# Mutating a helical minibinder against a bacterial RimJ/RimL-family acetyltransferase

The target is a bacterial protein N-acetyltransferase of the RimJ/RimL family, or possibly one domain of it. The binder is a 92-residue miniprotein with three helices.

Target sequence: MKVNLCSACDVPKLAEMNKYLIEDEKSDNPMQLVELEHRMSEFLDTDYNAYFFVEENEVVGYALVRNLPEGFYLRQFFIDRDFRRKHYGTQAFNELLKVLNTNNIGIDVLPWNERGLSFWKSLGFKEAAISMKLK

Starting binder: MTNEQLKARLEQLKDFLKRVDEKYEAGEIDKEDAKAIIRWFNIKMSIIILRILENPATPELLRLLAEVYRLFVERFEYFFENFADEEDEQRQ

Structure prediction before any mutation:
């Protein structure tokens, strides 16, 4: 599996996958595709970097990461439903760590995303904080 | 960022330059794509340079920075020249 750095030309495909990620996580984010494209373009104009996961010349998913003083923050991580096999999520994450050259990375998980929470815990993640909102 | 993480970013940008050449030769990059790539690449290089200025850097890291920027400049001339040709064709 290859991990390829994305450029501004990849924004349409990144945004399309971001739309699927929002659906998978059952997020209440109402953004339409054009708004997701704009936001993804803004991410790439900062210290966020996007990567495609490529298997046999097919893009199977993506990651969006930022390097903060305290460590990397993995804002988005997605494996396409057509490529969801038992080990592609684990393989992609492990290859991403090699590309980032880090073992210090954090992620946020929505509380109702039970599959995501189980997946990240299986990789050794521990709960660090709970984000709470008034309504 | 550590020197090793900055090296990793520069290597990724160098690998990107190789991939973009292949796409351009295959006709997969138009004029607007090239402008977006040039703008994006300069933003990424600027971020790396600022991170280097804020932290001690090894001579190895600085040589890699110079190499990546040199490769980009060579590719920039290539893109600019070919887009000028495309504009002339559209004027016809």
């Amino acid at each position: 599996m290859k991990v390829n750095l994305c450029s501004a030309c990849d924004v349409p495909k990144l945004a399309e996958m971001n739309k699927y990620l929002i659906e998978d996580e059952k997020s209440d984010n109402p953004m339409q595709l054009v708004e997701l494209e704009h936001r993804m373009s803004e991410f790439l104009d900062t210290d966020y970097n996007a990567y495609f996961f490529v298997e046999e010349n097919e893009v199977v998913g993506y990651a969006l990461v930022r390097n903060l003083p305290e460590g990397f923050y993995l804002r988005q991580f997605f494996i396409d439903r057509d490529f969801r096999r038992k080990h592609y999520g684990t393989q992609a994450f492990n290859e991403l760590l090699k590309v980032l050259n880090t073992n210090n990375i954090g992620i946020d998980v929505l509380p109702w995303n039970e599959r995501g929470l189980s997946f990240w815990k299986s990789l050794g993640f521990k709960e660090a904080a709970i984000s709470m909102k008034l309504k | 960022m550590t020197n090793e993480q900055l090296k990793a970013r520069l290597e990724q940008l160098k690998d990107f330059l190789k991939r973009v050449d292949e796409k351009y030769e295959a006709g997969e990059i138009d004029k607007e794509d090239a402008k977006a790539i040039i703008r994006w690449f300069n933003i990424k290089m600027s971020i790396i340079i600022l991170r280097i200025l804020e932290n001690p850097a090894t001579p190895e890291l600085l040589r890699l920075l110079a190499e990546v920027y040199r490769l980009f400049v060579e590719r920039f001339e290539y893109f600019f020249e070919n887009f000028a040709d495309e504009e002339d064709e559209q004027r016809q």

The site draws on four stretches of the target. Asn4 to Cys9 runs from a strand through a loop into a helix. Leu44 to Tyr51 runs from a helix into a strand and includes the acidic Asp45 and Asp47. Asn67 to Phe72 spans a loop between strands, and Val99 to Thr102 covers a helix end and the loop beyond.

The structures and binding effects described here may be believable, but all are computed and none has been measured. Each variant is compared with the parent sequence, meaning the best design up to that point.

## 1. Ala36Lys

Ala36, in the binder's second helix, only grazes target Ala8. Replacing it with lysine is computed to be favorable, and the mutation joins the parent sequence.

Lys36 rests against target Cys9, so its long aliphatic stem probably covers surface that alanine cannot reach. Farther away, binder Met1 gains a backbone-to-backbone hydrogen bond with target Pro69, and binder Gln5 bonds to the backbone of target Asn101, while binder Ile47 loses touch with target Asp47. Some of the benefit may therefore come from a small shift in pose.

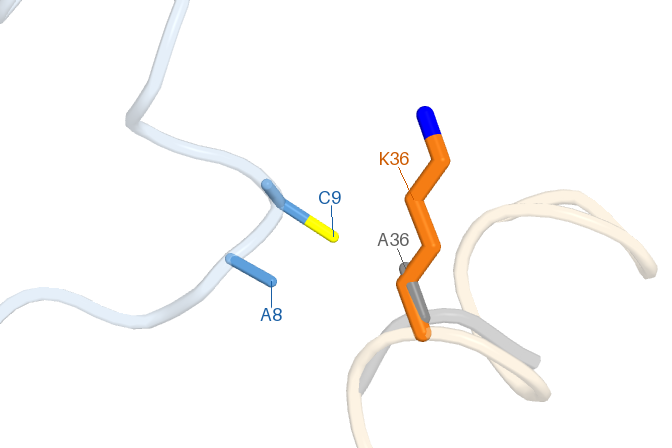
Ala36Lys beside target Ala8 and Cys9, with the old side chain gray, the new one orange and target residues blue. In every panel, a dashed line is a polar contact in that particular model; the text counts only contacts that most of the models share.

## 2. Glu4Gln

Glu4, in the binder's first helix, lightly brushes target Asn101. The calculation is indifferent to glutamine here, and the parent sequence stands. Gln4 makes the same marginal contact, suggesting that this charge matters little.

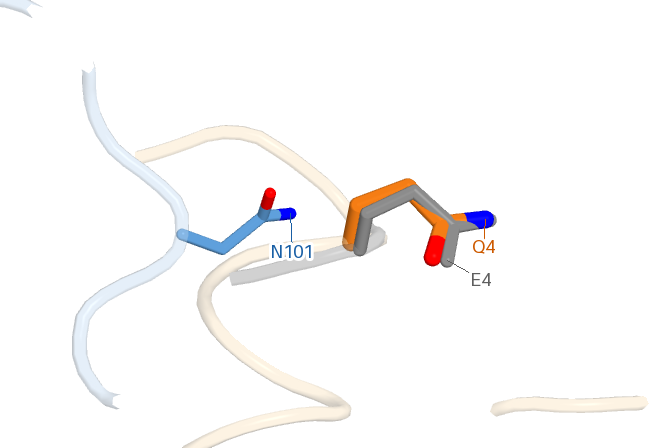
Glu4Gln near target Asn101.

## 3. Gln90Asp

Gln90 lies in the binder's third helix and makes no lasting contact with the target. Aspartate is predicted to leave binding essentially unchanged and is not kept. It too stays clear of the target, which likely explains the lack of effect.

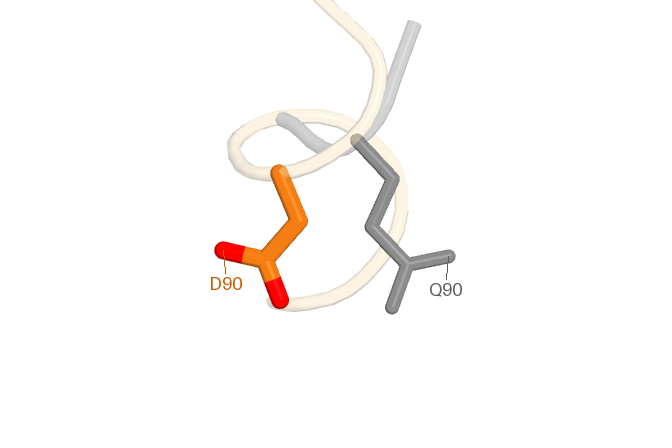
Gln90Asp, with no target residue close enough to draw.

## 4. Met1Ile, Arg9His, Gln12Glu and Phe16Leu

Binder Met1, just ahead of the first helix, holds the backbone bond to target Pro69. Within that helix, Arg9 bonds to the backbone of target Val99 and leans on Leu100. Binder Gln12 nestles against target Leu5, Tyr51 and Val99, hydrogen bonding to Tyr51 and the Val99 backbone. Binder Phe16 covers target Ser7.

Together these mutations are strongly disfavored by the calculation and are dropped. The binder can no longer be placed reliably. Gln12Glu is one suspect, since a carboxylate cannot donate a hydrogen bond to a backbone carbonyl, but the four effects cannot be separated.

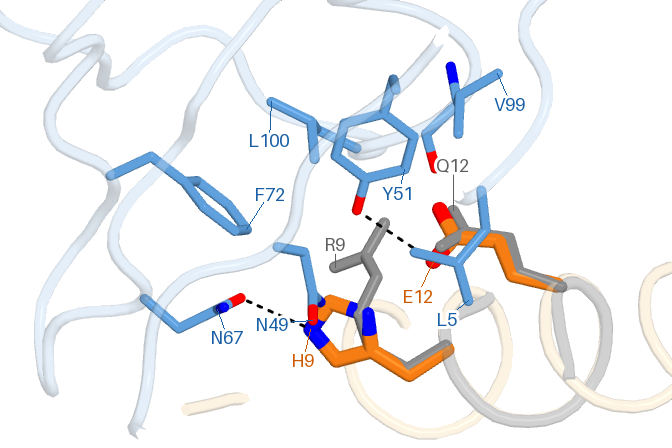
Gln12Glu and Arg9His among target Leu5, Asn49, Tyr51, Asn67, Phe72, Val99 and Leu100.

## 5. Glu4Arg, Arg19Ile, Lys36Leu and Ile47Tyr

In the binder's first helix, Glu4 skims target Asn101, while Arg19 lies against target Asn4 and bonds to the Leu5 backbone. In its second helix, Lys36 meets target Cys9 and Ile47 meets target Thr46.

This variant is predicted to diminish binding sharply, so the parent sequence stays. Leu36 now touches both target Ala8 and Cys9, Tyr47 both Thr46 and Asp47, and binder Phe16 reaches target Leu5. Arg4 remains peripheral. However, Ile19 keeps only the Asn4 contact, binder Met1 and Gln5 lose their bonds to the target backbone, and Gln5 leaves target Phe72. The added packing apparently cannot repay these losses, though no single mutation can be blamed.

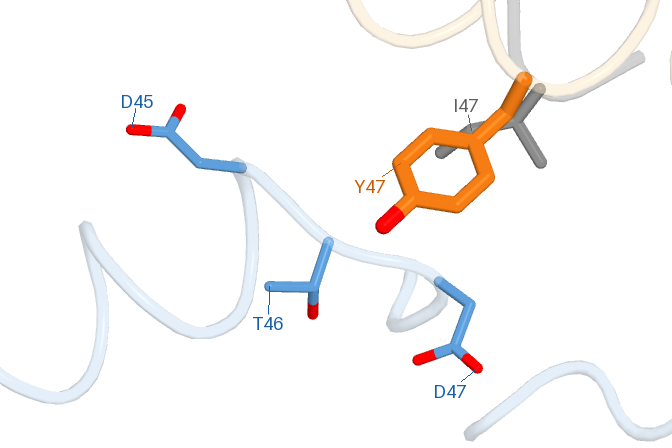
Ile47Tyr beside target Asp45, Thr46 and Asp47.

## 6. Glu89Asp

Glu89, in the binder's third helix, has no stable partner on the target. Shortening it to aspartate is computed to be neutral, and the parent sequence is retained. Asp89 preserves the charge and is equally uninvolved in the interface.

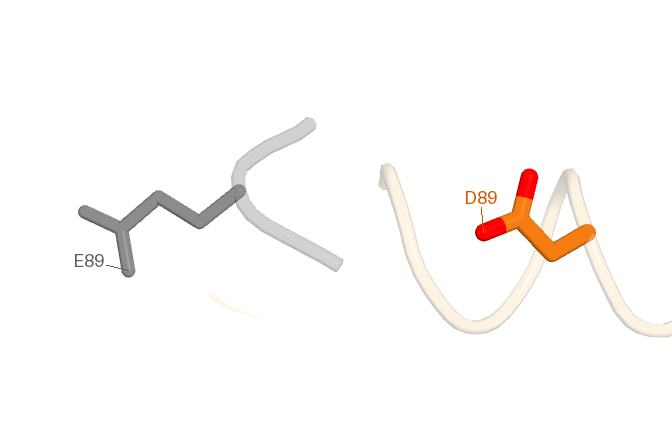
Glu89Asp, with the old binder laid onto the new pose and no target residue near enough to draw.

## 7. Lys7Ile, Asp33Glu, Leu53Lys and Phe76Ile

Of these binder residues, only Asp33 in the second helix touches the target, at Cys9. Lys7, Leu53 and Phe76, in the first, second and third helices respectively, make no persistent contact.

The combination is favored by the calculation, and all four mutations are carried forward. Glu33 still lies against target Cys9 and the other three stay off the interface, so the contacts do not explain the gain. An effect on the binder's own fold is possible.

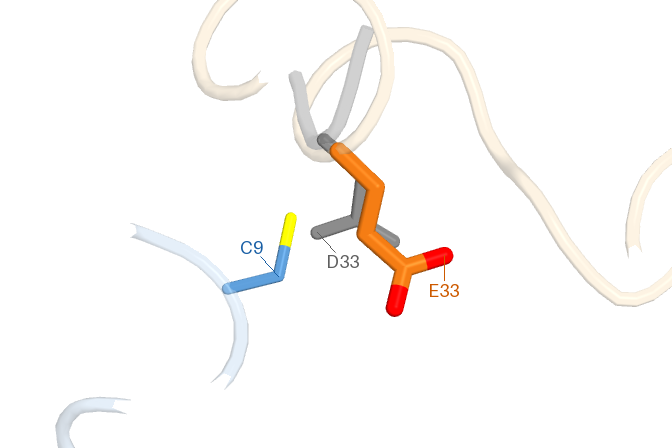
Asp33Glu next to target Cys9.

## 8. Glu86Val

Glu86, in the binder's third helix, does not engage the target. With valine in its place, predicted binding is about the same, and the parent sequence stands. Val86 finds no partner either, so its hydrophobic surface presumably adds nothing to the interface.

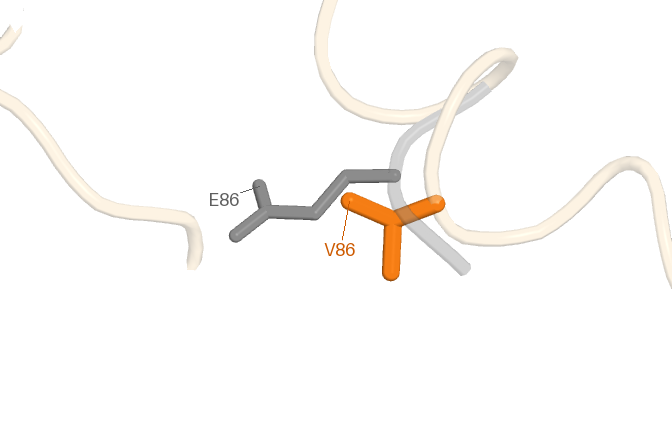
Glu86Val, with no target residue within drawing range.

## 9. Lys44Tyr

Lys44, in the binder's second helix, hydrogen bonds to the backbone of target Leu44, Thr46 and Tyr48, and to Asn49. Tyrosine here is computed to be highly unfavorable and is discarded.

No dependable binding pose emerges. Lysine's ammonium group can donate hydrogen bonds in several directions, which suits carbonyls gathered at the end of a helix. A bulky ring with one hydroxyl probably cannot serve that cluster.

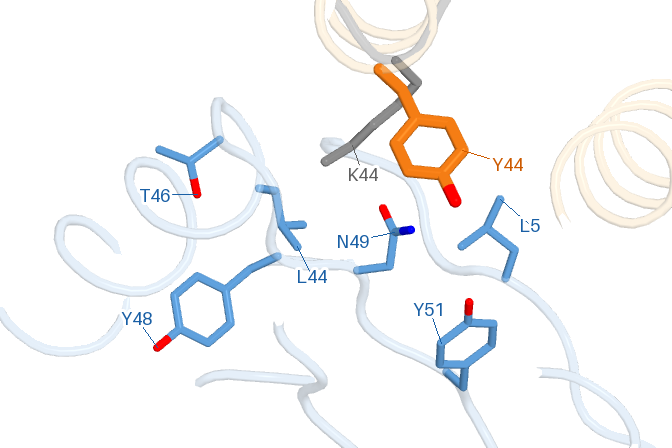
Lys44Tyr laid onto the earlier design's pose, near target Leu44, Thr46, Tyr48 and Asn49.

## 10. Gln12Ile

Binder Gln12 sits against target Leu5, Tyr51 and Val99, with hydrogen bonds to Tyr51 and the Val99 backbone. Isoleucine is predicted to diminish binding and is not adopted.

Ile12 keeps the hydrophobic contacts with target Leu5 and Val99 but loses Tyr51 and both bonds. Binder Arg9 replaces Met1 and Gln5 against target Phe72, and Gln5 loses its bond to the target Asn101 backbone. Although this patch is largely greasy, it seems to need a side chain that also satisfies its polar groups.

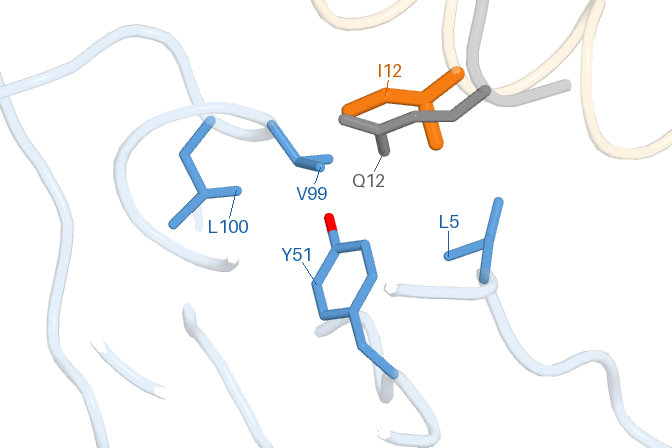
Gln12Ile among target Leu5, Tyr51, Val99 and Leu100.

## 11. Trp40Ala

Trp40, in the binder's second helix, stretches across target Leu5, Cys6, Ser7 and Ala8. The calculation heavily disfavors cutting it back to alanine, and tryptophan stays.

The modelled complex loses any well-defined arrangement. The broad indole ring likely anchors the binder on this stretch of mostly small residues, which a methyl group cannot cover.

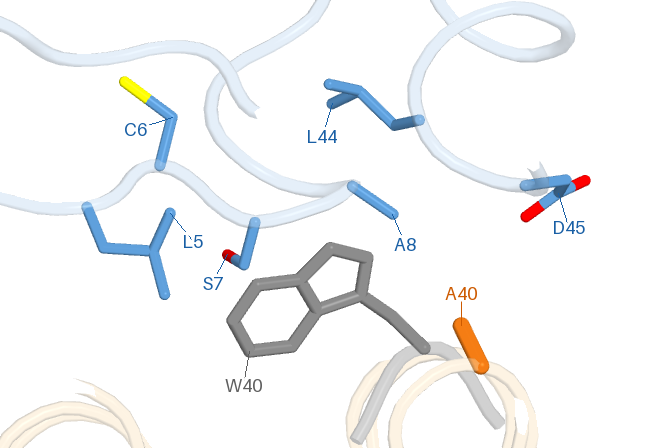
Trp40Ala beside target Leu5, Cys6, Ser7 and Ala8.

## 12. Met1Glu, Glu4Gln, Lys36Phe and Arg39Ala

Binder Met1 bonds to the target Pro69 backbone and rests on Phe72, while binder Glu4 grazes target Asn101. In the binder's second helix, Lys36 contacts target Cys9 and Arg39 forms a salt bridge with target Asp45.

A large loss of binding is predicted, and the parent sequence is kept. Glu1 hardly reaches target Pro69, Phe36 only skims target Ala8 and Cys9, and Ala39 makes no lasting contact. Binder Gln5 also lets go of target Phe72 and Asn101. Gln4 stays marginal and was neutral alone, so the cost probably lies among the other three mutations.

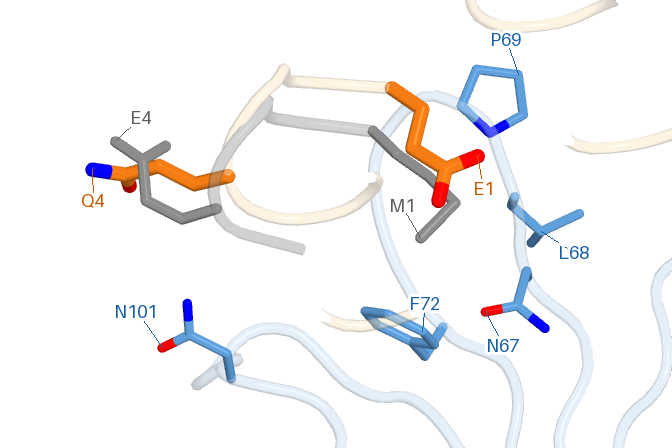
Met1Glu and Glu4Gln near target Asn67, Leu68, Pro69, Phe72 and Asn101.

## 13. Arg9Phe, Gln12Leu, Trp40Lys and Ile43Tyr

In the binder's first helix, Arg9 engages target Val99 and Leu100, and Gln12 bonds to target Tyr51 and Val99. In its second, Trp40 covers target Leu5 through Ala8, and Ile43 lies against target Asp45.

The set is computed to be very unfavorable and is abandoned. No trustworthy pose remains. That fits the earlier costs of replacing Gln12 or Trp40 alone, but says little about Phe9 or Tyr43 individually.

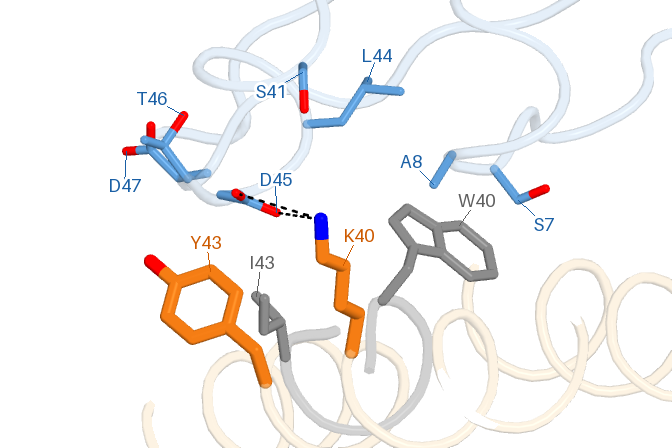
Trp40Lys and Ile43Tyr near target Ser7, Ala8, Ser41, Leu44, Asp45, Thr46 and Asp47.

## 14. Arg9Gln

Binder Arg9 hydrogen bonds to the target Val99 backbone and touches Leu100. Glutamine is predicted to boost binding, and it enters the parent sequence.

Gln9 switches partners, bonding to target Asn49 and Asn67. Its amide both donates and accepts hydrogen bonds, which plausibly suits two asparagines better than the longer, charged arginine suited its own neighbors.

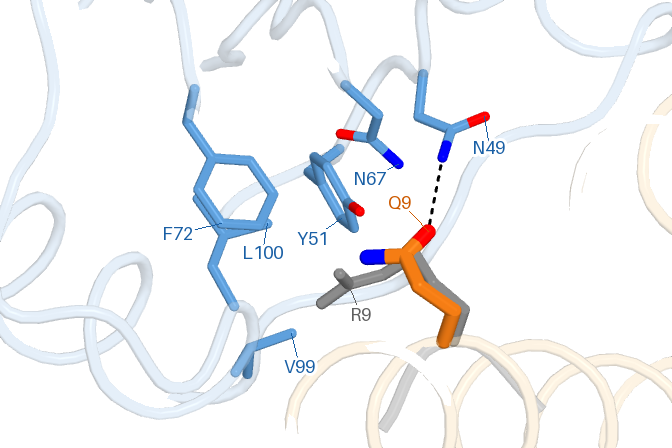
Arg9Gln among target Asn49, Tyr51, Asn67, Phe72, Val99 and Leu100.

## 15. Glu33Asp

Binder Glu33 lies against target Cys9. Restoring the original aspartate makes no clear difference to the calculation, so glutamate remains. Asp33 makes the same contact, suggesting that the gain in variant 7 came mainly from the other three mutations.

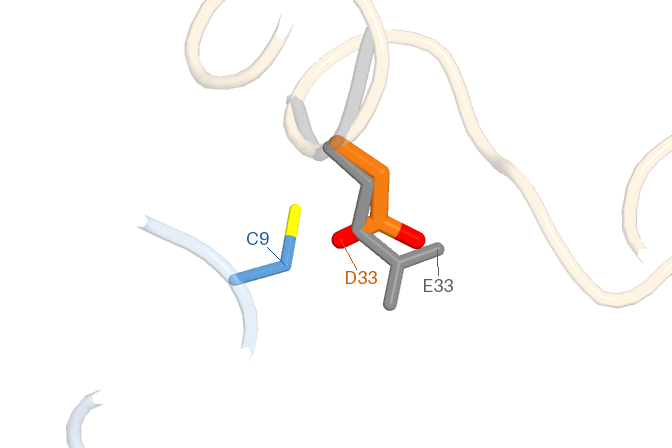
Glu33Asp next to target Cys9.

## 16. Met1Leu

Binder Met1 holds the backbone bond to target Pro69 and leans on Phe72. Leucine is computed to be about equivalent and is not taken up. Leu1 preserves both contacts and adds target Gly71, so a similar hydrophobic side chain appears to do the same job.

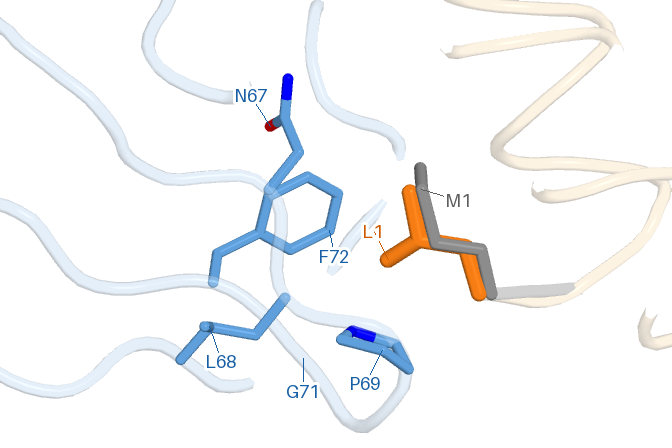
Met1Leu near target Asn67, Leu68, Pro69, Gly71 and Phe72.

## What this target wants from a binder

The best design is variant 14, carrying Lys7Ile, Arg9Gln, Asp33Glu, Ala36Lys, Leu53Lys and Phe76Ile. It is predicted to bind far better than the starting design, with a confidently modelled interface.

Final binder: MTNEQLIAQLEQLKDFLKRVDEKYEAGEIDKEEAKKIIRWFNIKMSIIILRIKENPATPELLRLLAEVYRLFVERIEYFFENFADEEDEQRQ

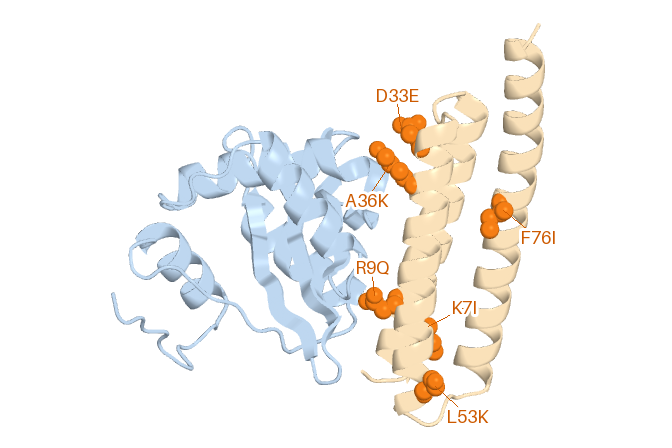
The final complex, with the target pale blue, the binder pale orange and side chains that differ from the start as orange spheres.

The predictions most clearly favor keeping three binder residues. Trp40 spreads a large aromatic surface over target Leu5 to Ala8. Lys44 donates hydrogen bonds to the backbone of target Leu44, Thr46 and Tyr48. Gln12 combines packing with hydrogen bonds at target Tyr51 and Val99. They also favor glutamine at binder position 9, facing target Asn49 and Asn67, and lysine over alanine at position 36, beside target Cys9.

Around this core, binder Arg39 and Arg51 form salt bridges with target Asp45 and Asp47, and binder Arg19 and Gln5 bond to the backbone of target Leu5 and Asn101. These look worth preserving, although none was tested alone. Binder position 1 accepts methionine or leucine against target Phe72, and position 33 accepts either acidic residue. The single mutations at binder positions 4, 86, 89 and 90 make little computed difference.

The predictions argue against shrinking the tryptophan or trading the hydrogen-bonding side chains at binder positions 12 and 44 for hydrophobic or aromatic ones. They favor packing that leaves the target's polar groups, especially its backbone, with partners.